# A nanobody for 2-keto-4-pentenoate hydratase, edit by edit

The target is 2-keto-4-pentenoate hydratase from Actinophytocola.

Target sequence: MTAARFSPGALVEGPAAASIAFVLGSDVDGGTVWDVLAATRALCPVIVTGDRHVLGSPVPVPPVDLRLLGVVLERGGEVVATAAGAAQGHPAAAVAALGPLRAGEIVVTGPLASVGEVRSGDVLVASVGRLGSVEAAVV

Starting nanobody, numbered sequentially along the chain: EVQLVESGGGVVQPGGSLRLSCVASRIDVSLNFMAWYRQTPGNQRDWLATIENDGRTSYADSVKGRFTVSRDNAKNTVYLQMNSLRPEDTALYYCRDYFGGYWGQGTLVTVSS

Predicted complex (target, then binder):
């Protein structure tokens, strides 16, 4: 599973996921989880379809193990997927593996909780413990 | 960097069949959601089919029952079997690492008599 640089856009039909975004406050030159966490200014819950990301409001990095955060994806008010922050290993490890990163960049983890199909008109909510939620409709 | 290379496109008569292949490198198709899209001139790319990391598959209504996505993990390759082809299936077909955002270069399918 690979992390991706933030690419904003309207949600589209197909698979969908809840993920976590890392908002970097400083450059990252090393490839460790600790380097990424030290450089991260904020985290966001994210809804993902394809290369389209919708971010929730940024939240300061909570003083908890990110692997243990609960992740919930809802469609039309119904829970369709759940995961832990550790679904793909440490979420910051995926960010670290992306390579050199600059302050101000936003990086989205690979899918944590995912569903195989969403359709135009579906309303999705991604919720992540300690980080809140984000809602958007599929176009 | 991730590379996706599609092949198997060509010219086929209506009602015919083609099998497209997508060979991936630097990404493991068994650990990712892999998808097929197509694009006609002047239009956005349309999602067609997805194979999930656990092997579950999903299809757009326009191709359900006619197209089948599958994969061979040992060859790191994703396939799209296209049956009962129609002139409106004429398009450039793309393979994609769905959540990573990487695209192949596309392979052209033309359905005409």
């Amino acid at each position: 599973m690979t992390a991706a640089r933030f690419s904003p856009g309207a949600l589209v039909e197909g698979p969908a996921a809840a993920s976590i975004a890392f908002v970097l406050g400083s450059d990252v030159d090393g490839g460790t989880v600790w380097d990424v966490l030290a450089a991260t200014r904020a985290l966001c819950p994210v809804i993902v379809t394809g290369d389209r990301h919708v971010l929730g409001s940024p939240v300061p990095v909570p003083p908890v193990d990110l692997r243990l955060l609960g992740v919930v994806l809802e469609r039309g008010g119904e829970v369709v997927a759940t995961a832990a922050g550790a679904a793909q290993g440490h979420p910051a490890a995926a960010v670290a593996a992306l390579g050199p990163l600059r302050a101000g960049e936003i990086v989205v983890t690979g899918p944590l909780a995912s569903v195989g199909e969403v359709r135009s008109g579906d309303v999705l909510v991604a919720s992540v413990g300690r980080l809140g939620s984000v809602e958007a409709a599929v176009v | 960097e991730v590379q996706l290379v599609e092949s198997g496109g060509g010219v086929v008569q209506p009602g015919g069949s083609l099998r497209l292949s997508c060979v991936a490198s630097r990404i493991d198709v068994s650990l990712n959601f892999m998808a097929w899209y197509r694009q006609t001139p002047g239009n956005q790319r349309d999602w067609l089919a997805t194979i999930e990391n656990d092997g579950r598959t999903s299809y757009a209504d326009s191709v359900k029952g006619r197209f089948t996505v599958s994969r061979d993990n040992a060859k790191n390759t994703v396939y799209l079997q296209m049956n009962s082809l129609r002139p409106e299936d004429t398009a450039l077909y793309y393979c994609r690492d769905y959540f990573g955002g990487y695209w192949g270069q596309g392979t052209l399918v033309t359905v005409s008599s």

All structures and binding outcomes here come from predictions, and none is measured.

## The CDR1 and CDR3 loops

The first variant combines Leu31Arg and Phe33Tyr in the binder's CDR1 loop with Phe99Tyr and Gly100Tyr in CDR3, and it is expected to reduce affinity. Neither it nor the starting design can be placed reliably on the target, so contacts cannot explain the loss, and no single edit can be blamed. The starting design remains the running best, on which each variant is built until one improves on it.

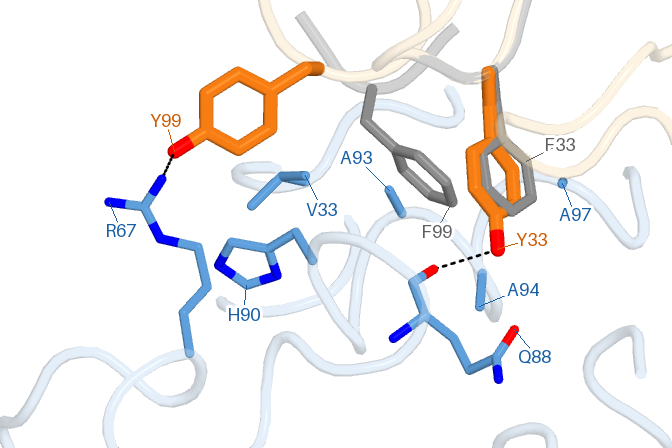
Phe99Tyr and Phe33Tyr near target Arg67, Gln88 and His90, with the old binder laid onto the new pose, old side chains gray, new ones orange and target residues blue. These views use one predicted model apiece and draw its polar contacts as dashes; the discussion ignores those that don't recur across predictions.

Arg96Tyr, in CDR3, gives a predicted loss. It trades a flexible, positively charged side chain for a neutral ring. The charge may matter, but the binder's position is too uncertain to identify a partner for it.

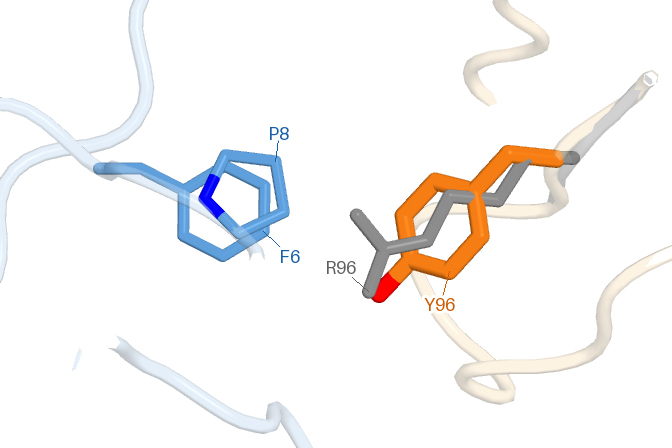
Arg96Tyr near target Phe6 and Pro8, overlaid in the variant's pose.

With Asn32Trp in CDR1, computed binding goes down. A small polar amide becomes the bulkiest side chain available, though without a dependable model of the complex there is no telling whether crowding is the cause.

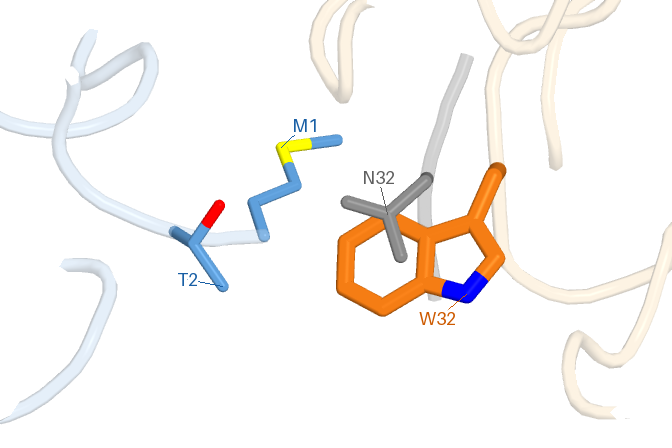
Asn32Trp with target Met1 and Thr2.

Next door, Leu31Val leaves predicted affinity about the same. The side chain gets shorter while staying hydrophobic, and the binder still has no settled site. The running best keeps Leu31.

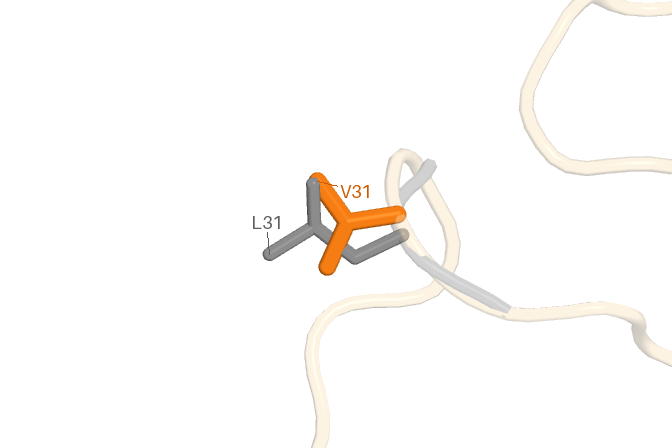
Leu31Val, with no target residue close enough to draw.

Back in CDR3, Arg96His is expected to make a weaker binder. Histidine is shorter than arginine and mostly uncharged at neutral pH. Together with the tyrosine result, this suggests that arginine's reach or charge is useful, although these models offer no reliable contacts to confirm it.

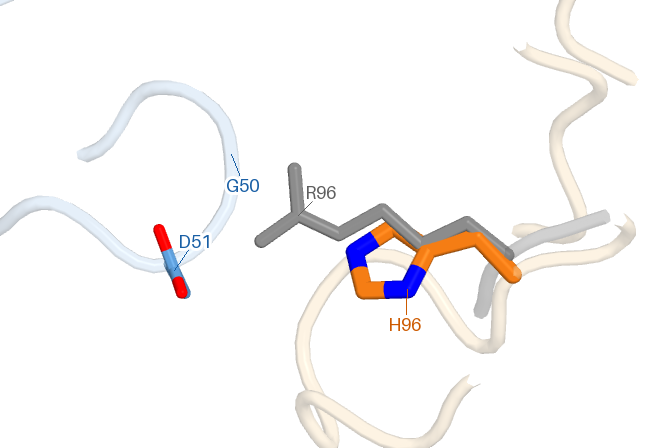
Arg96His with target Gly50 and Asp51.

Tyr98Leu, in the same loop, is also a predicted loss. Leucine keeps some hydrophobic bulk but gives up the ring and its hydroxyl. The docking remains uncertain, leaving the cause open.

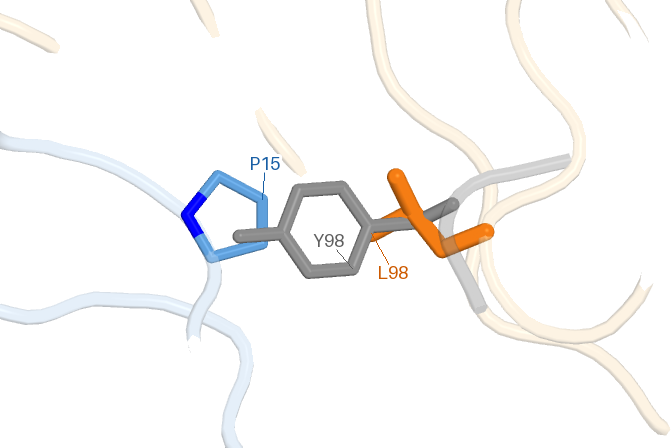
Tyr98Leu near target Pro15, overlaid in the variant's pose.

## Across the three binding loops

A broader variant pairs Glu52Gln and Tyr59Lys in CDR2 with Asp97Ser and Phe99Val in CDR3, and computed binding falls. The binder loses two negative charges and two aromatic rings while gaining a positive charge. These effects cannot be separated, and no trustworthy interface emerges.

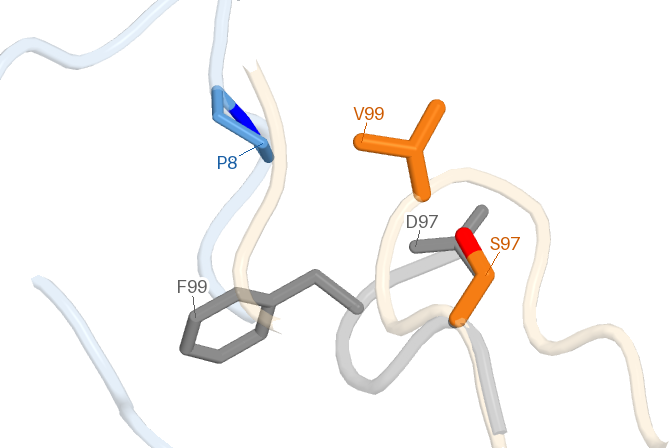
Phe99Val and Asp97Ser near target Pro8, overlaid in the variant's pose.

Asn32Asp and Phe33Trp in CDR1, Ser58Gly in CDR2 and Tyr98Ile in CDR3 are together expected to reduce affinity. Charge, bulk and backbone flexibility all change at once. With the binder's placement still unresolved, the result says little about any one position.

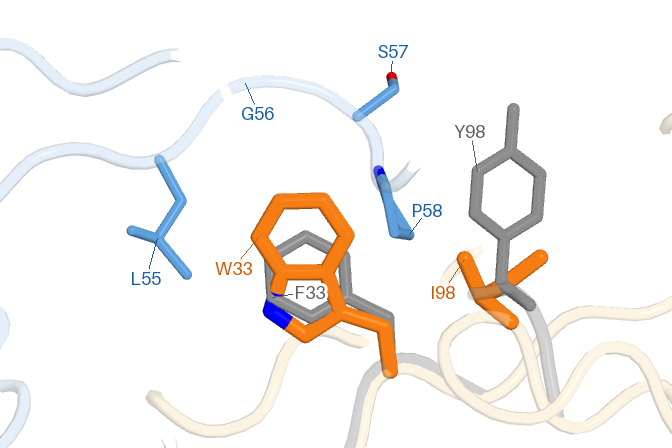
Tyr98Ile and Phe33Trp near target Leu55 through Pro58, overlaid in the variant's pose.

Gly100Phe alone lowers computed binding. Glycine allows backbone shapes that other residues resist, so a large side chain could restrict how CDR3 bends. That is an inference from general chemistry, without firm contacts behind it.

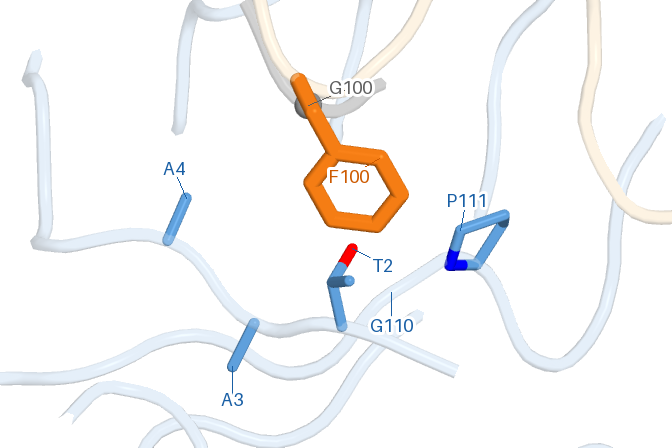
Gly100Phe with target Thr2, Ala3, Ala4, Gly110 and Pro111.

In CDR1, Asn32Tyr makes little difference to predicted affinity and is not kept. Since tyrosine is tolerated where tryptophan gives a predicted loss, position 32 does not seem to reject rings in general. The models are too uncertain to show what separates the two.

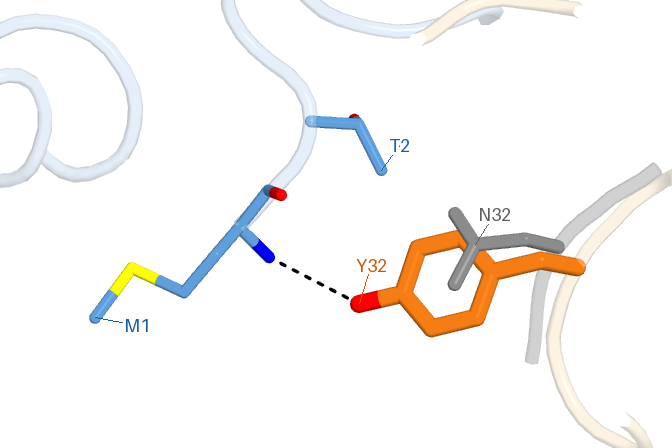
Asn32Tyr with target Met1 and Thr2.

Glu52Lys reverses a charge in CDR2 and is expected to weaken binding. It also replaces a hydrogen-bond acceptor with a donor. Either change could matter, but neither complex is defined well enough to say.

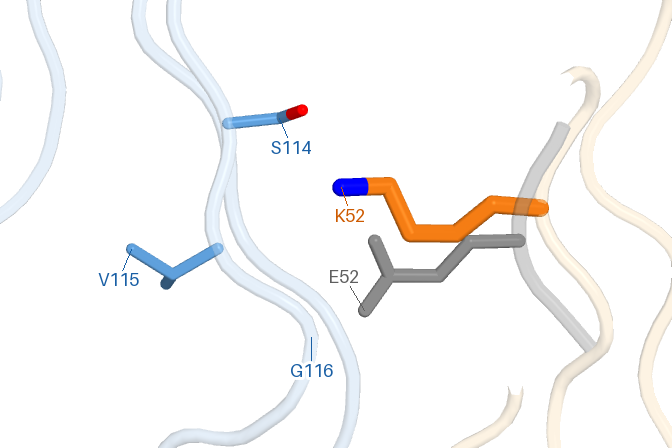
Glu52Lys with target Ser114, Val115 and Gly116.

## Position 33 in CDR1

Phe33Pro brings a predicted loss, so the starting design is still the running best. Proline constrains the backbone and removes its amide hydrogen, which might disturb the end of CDR1. Again, there are no dependable contacts to consult.

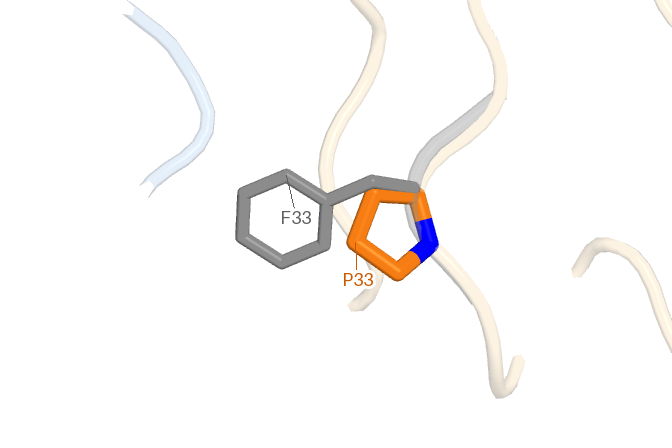
Phe33Pro overlaid in the variant's pose, with no target residue close enough to draw.

Phe33Met is expected to enhance affinity by a large margin. The nanobody now takes up a well-defined position, with Met33 resting against target Pro15, Ser114, Val115 and Gly116.

Methionine is hydrophobic like phenylalanine, but slender and flexible. It plausibly molds to this patch of small residues in a way that neither a flat aromatic ring nor a compact proline can. Because the edit comes alone, the predicted gain belongs to it, and this variant becomes the running best.

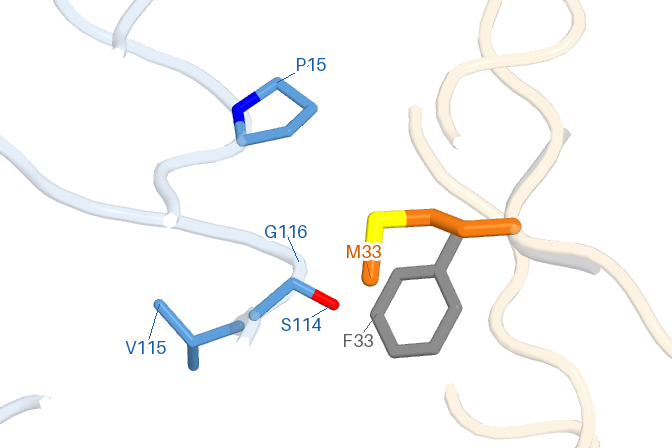
Phe33Met near target Pro15, Ser114, Val115 and Gly116, overlaid in the variant's pose.

## CDR2 beside target Gly116 and Glu117

With Thr50Glu, computed binding drops sharply. In the running best, the binder's Thr50 sits against target Gly116 and hydrogen bonds to its backbone. After the edit, the whole binder loses its reliable placement. Glycine lets a partner approach the main chain closely, which suits a short side chain with a hydroxyl. Glutamate probably brings too much length and charge for that spot, so Thr50 stays.

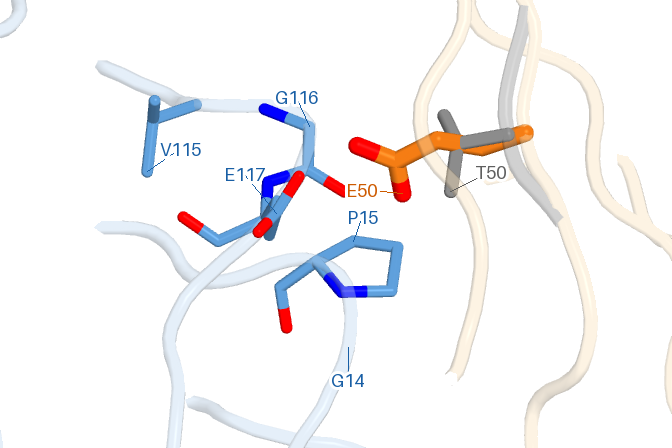
Thr50Glu near target Pro15, Val115, Gly116 and Glu117, with the variant laid onto the earlier pose.

Ser58Asn also produces a large predicted loss. The binder's Ser58 lies against target Glu117 and forms a hydrogen bond with it, whereas the asparagine variant no longer docks convincingly. Asparagine can donate hydrogen bonds too, so polarity alone appears insufficient. Serine's small size and the position of its hydroxyl are the likelier requirements, and it is retained.

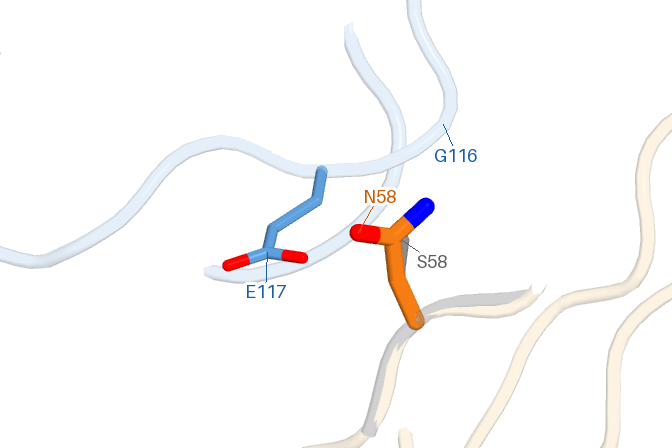
Ser58Asn near target Gly116 and Glu117, with the variant laid onto the earlier pose.

## Position 99 in CDR3 and position 59 in CDR2

Phe99Ile is expected to make a stronger binder. Phe99 only grazes target Met1, Thr2, Gln88, Pro111 and Ser114, while Ile99 settles against Pro111. A branched hydrocarbon is a natural partner for proline's nonpolar ring, and a snug fit may be worth more than scattered glancing contacts. The binder's Met33 loses its contact with target Pro15, but the variant still becomes the running best, carrying Met33 and Ile99 forward.

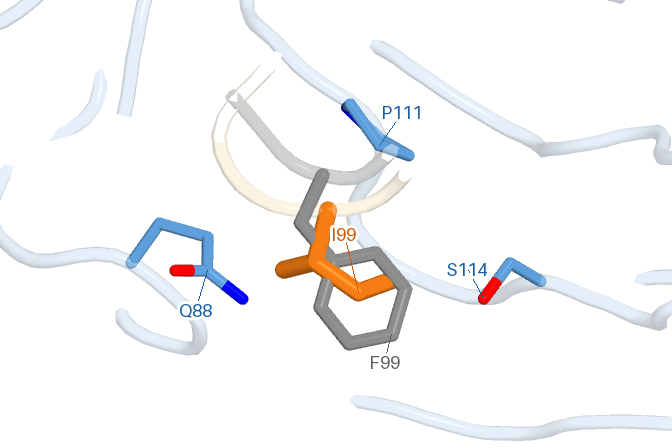
Phe99Ile with target Gln88, Pro111 and Ser114.

Tyr59Glu leaves computed binding essentially unchanged. Both residues hydrogen bond to target Arg119 through their own backbone, which may be why the side chain matters little. The new glutamate makes no salt bridge with that arginine. Elsewhere, binder Trp47 gains contact with target Arg119 and binder Tyr98 with target Ser114, without a net predicted benefit. The running best keeps Tyr59.

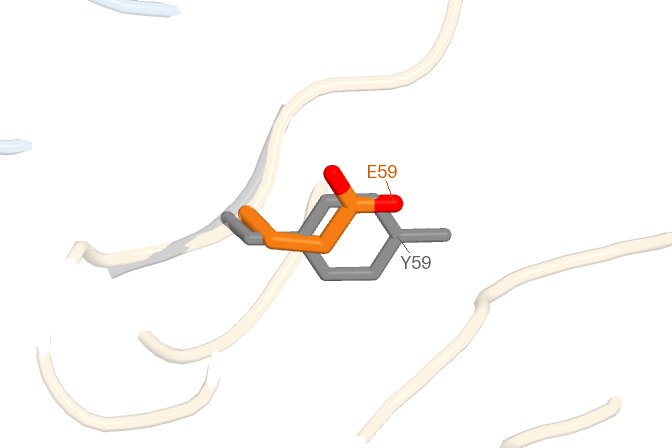
Tyr59Glu, with no target residue close enough to draw.

## CDR1 and CDR3 around target Pro15

Combining Asn32Arg in CDR1 with Tyr98Val, Ile99Trp and Gly101Gln in CDR3 gives a predicted gain. Beforehand, binder Tyr98 covers target Pro15, Ala16 and Pro111, while Ile99 reaches only Pro111. Afterward, Val98 keeps just Pro15, and Trp99 spreads across target Pro15, Ala16, Ala17, Val48, Pro111 and Ser114.

The binder's Arg32 brushes target Met1, and its Gln101 skims target Thr2 and Ala4, where the old residues had no consistent contact. Binder Met33 regains target Pro15 but leaves Ser114, and binder Gly100 loses a backbone hydrogen bond to target Thr2.

One reading is that shrinking residue 98 makes room for tryptophan's broad ring on a mostly nonpolar patch. Such dependence on a neighbor could explain why isoleucine outperforms aromatic phenylalanine while Tyr98 is present. It would also fit the predicted loss from Tyr98Leu, which shrinks residue 98 with no tryptophan to take its place. No variant isolates any of these four edits, however, so they share the credit and are all kept.

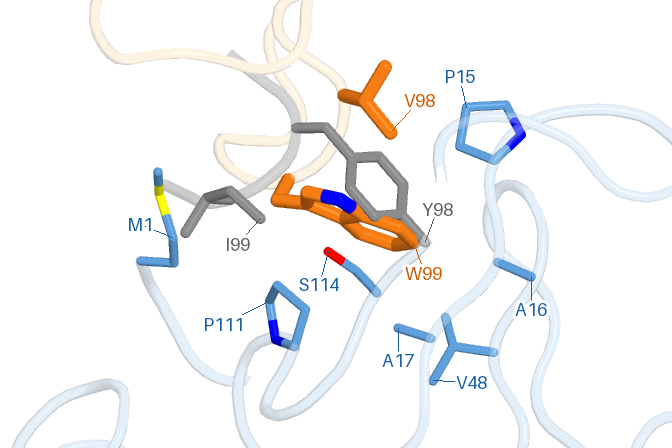
Ile99Trp and Tyr98Val with target Pro15, Ala16, Ala17, Val48, Pro111 and Ser114.

## The interface as a whole

That variant is the best overall and is expected to be a far stronger binder than the starting design. Its interface is confidently modelled, and it differs from the start by Asn32Arg, Phe33Met, Tyr98Val, Phe99Trp and Gly101Gln.

Final sequence: EVQLVESGGGVVQPGGSLRLSCVASRIDVSLRMMAWYRQTPGNQRDWLATIENDGRTSYADSVKGRFTVSRDNAKNTVYLQMNSLRPEDTALYYCRDVWGQYWGQGTLVTVSS

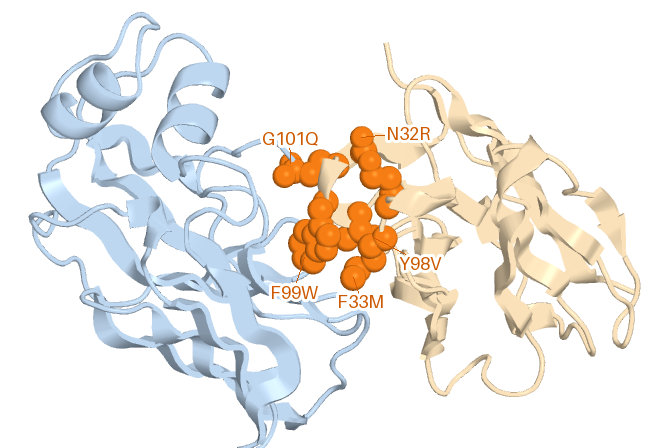
The final complex, with the target pale blue, the binder pale orange and side chains that differ from the start as orange spheres.

The predictions favor a binder that surrounds target Pro15 and its neighbors with well-fitted hydrophobic side chains. Flexible methionine at binder position 33 has the clearest support. In CDR3, the favored combination has a small valine at 98 beside a broad tryptophan at 99. The framework's Trp47 adds packing against target Glu13, Gly14, Pro15 and Glu117.

Around that core, they favor keeping the original polar residues. Binder positions 50 and 58 call for short hydroxyl side chains, with Thr50 bonding to the backbone of target Gly116 and Ser58 to target Glu117. In the final model, binder Glu52 also hydrogen bonds to the Gly116 backbone, and binder Arg96 forms a salt bridge with target Asp51, which may explain the earlier predicted losses at 52 and 96. From the framework, Gln44 hydrogen bonds to target Arg52 and Asp61 pairs with target Arg119, although binder Lys64 puts a like charge near that same arginine.

The predictions argue against lengthening residues 50 or 58, reversing the charge at 52 or giving up arginine at 96. On the starting design, with less structural certainty, they also disfavor tryptophan at 32, proline at 33, leucine at 98 and phenylalanine at 100. Overall, they favor reshaping the hydrophobic contacts while leaving the close polar ones intact.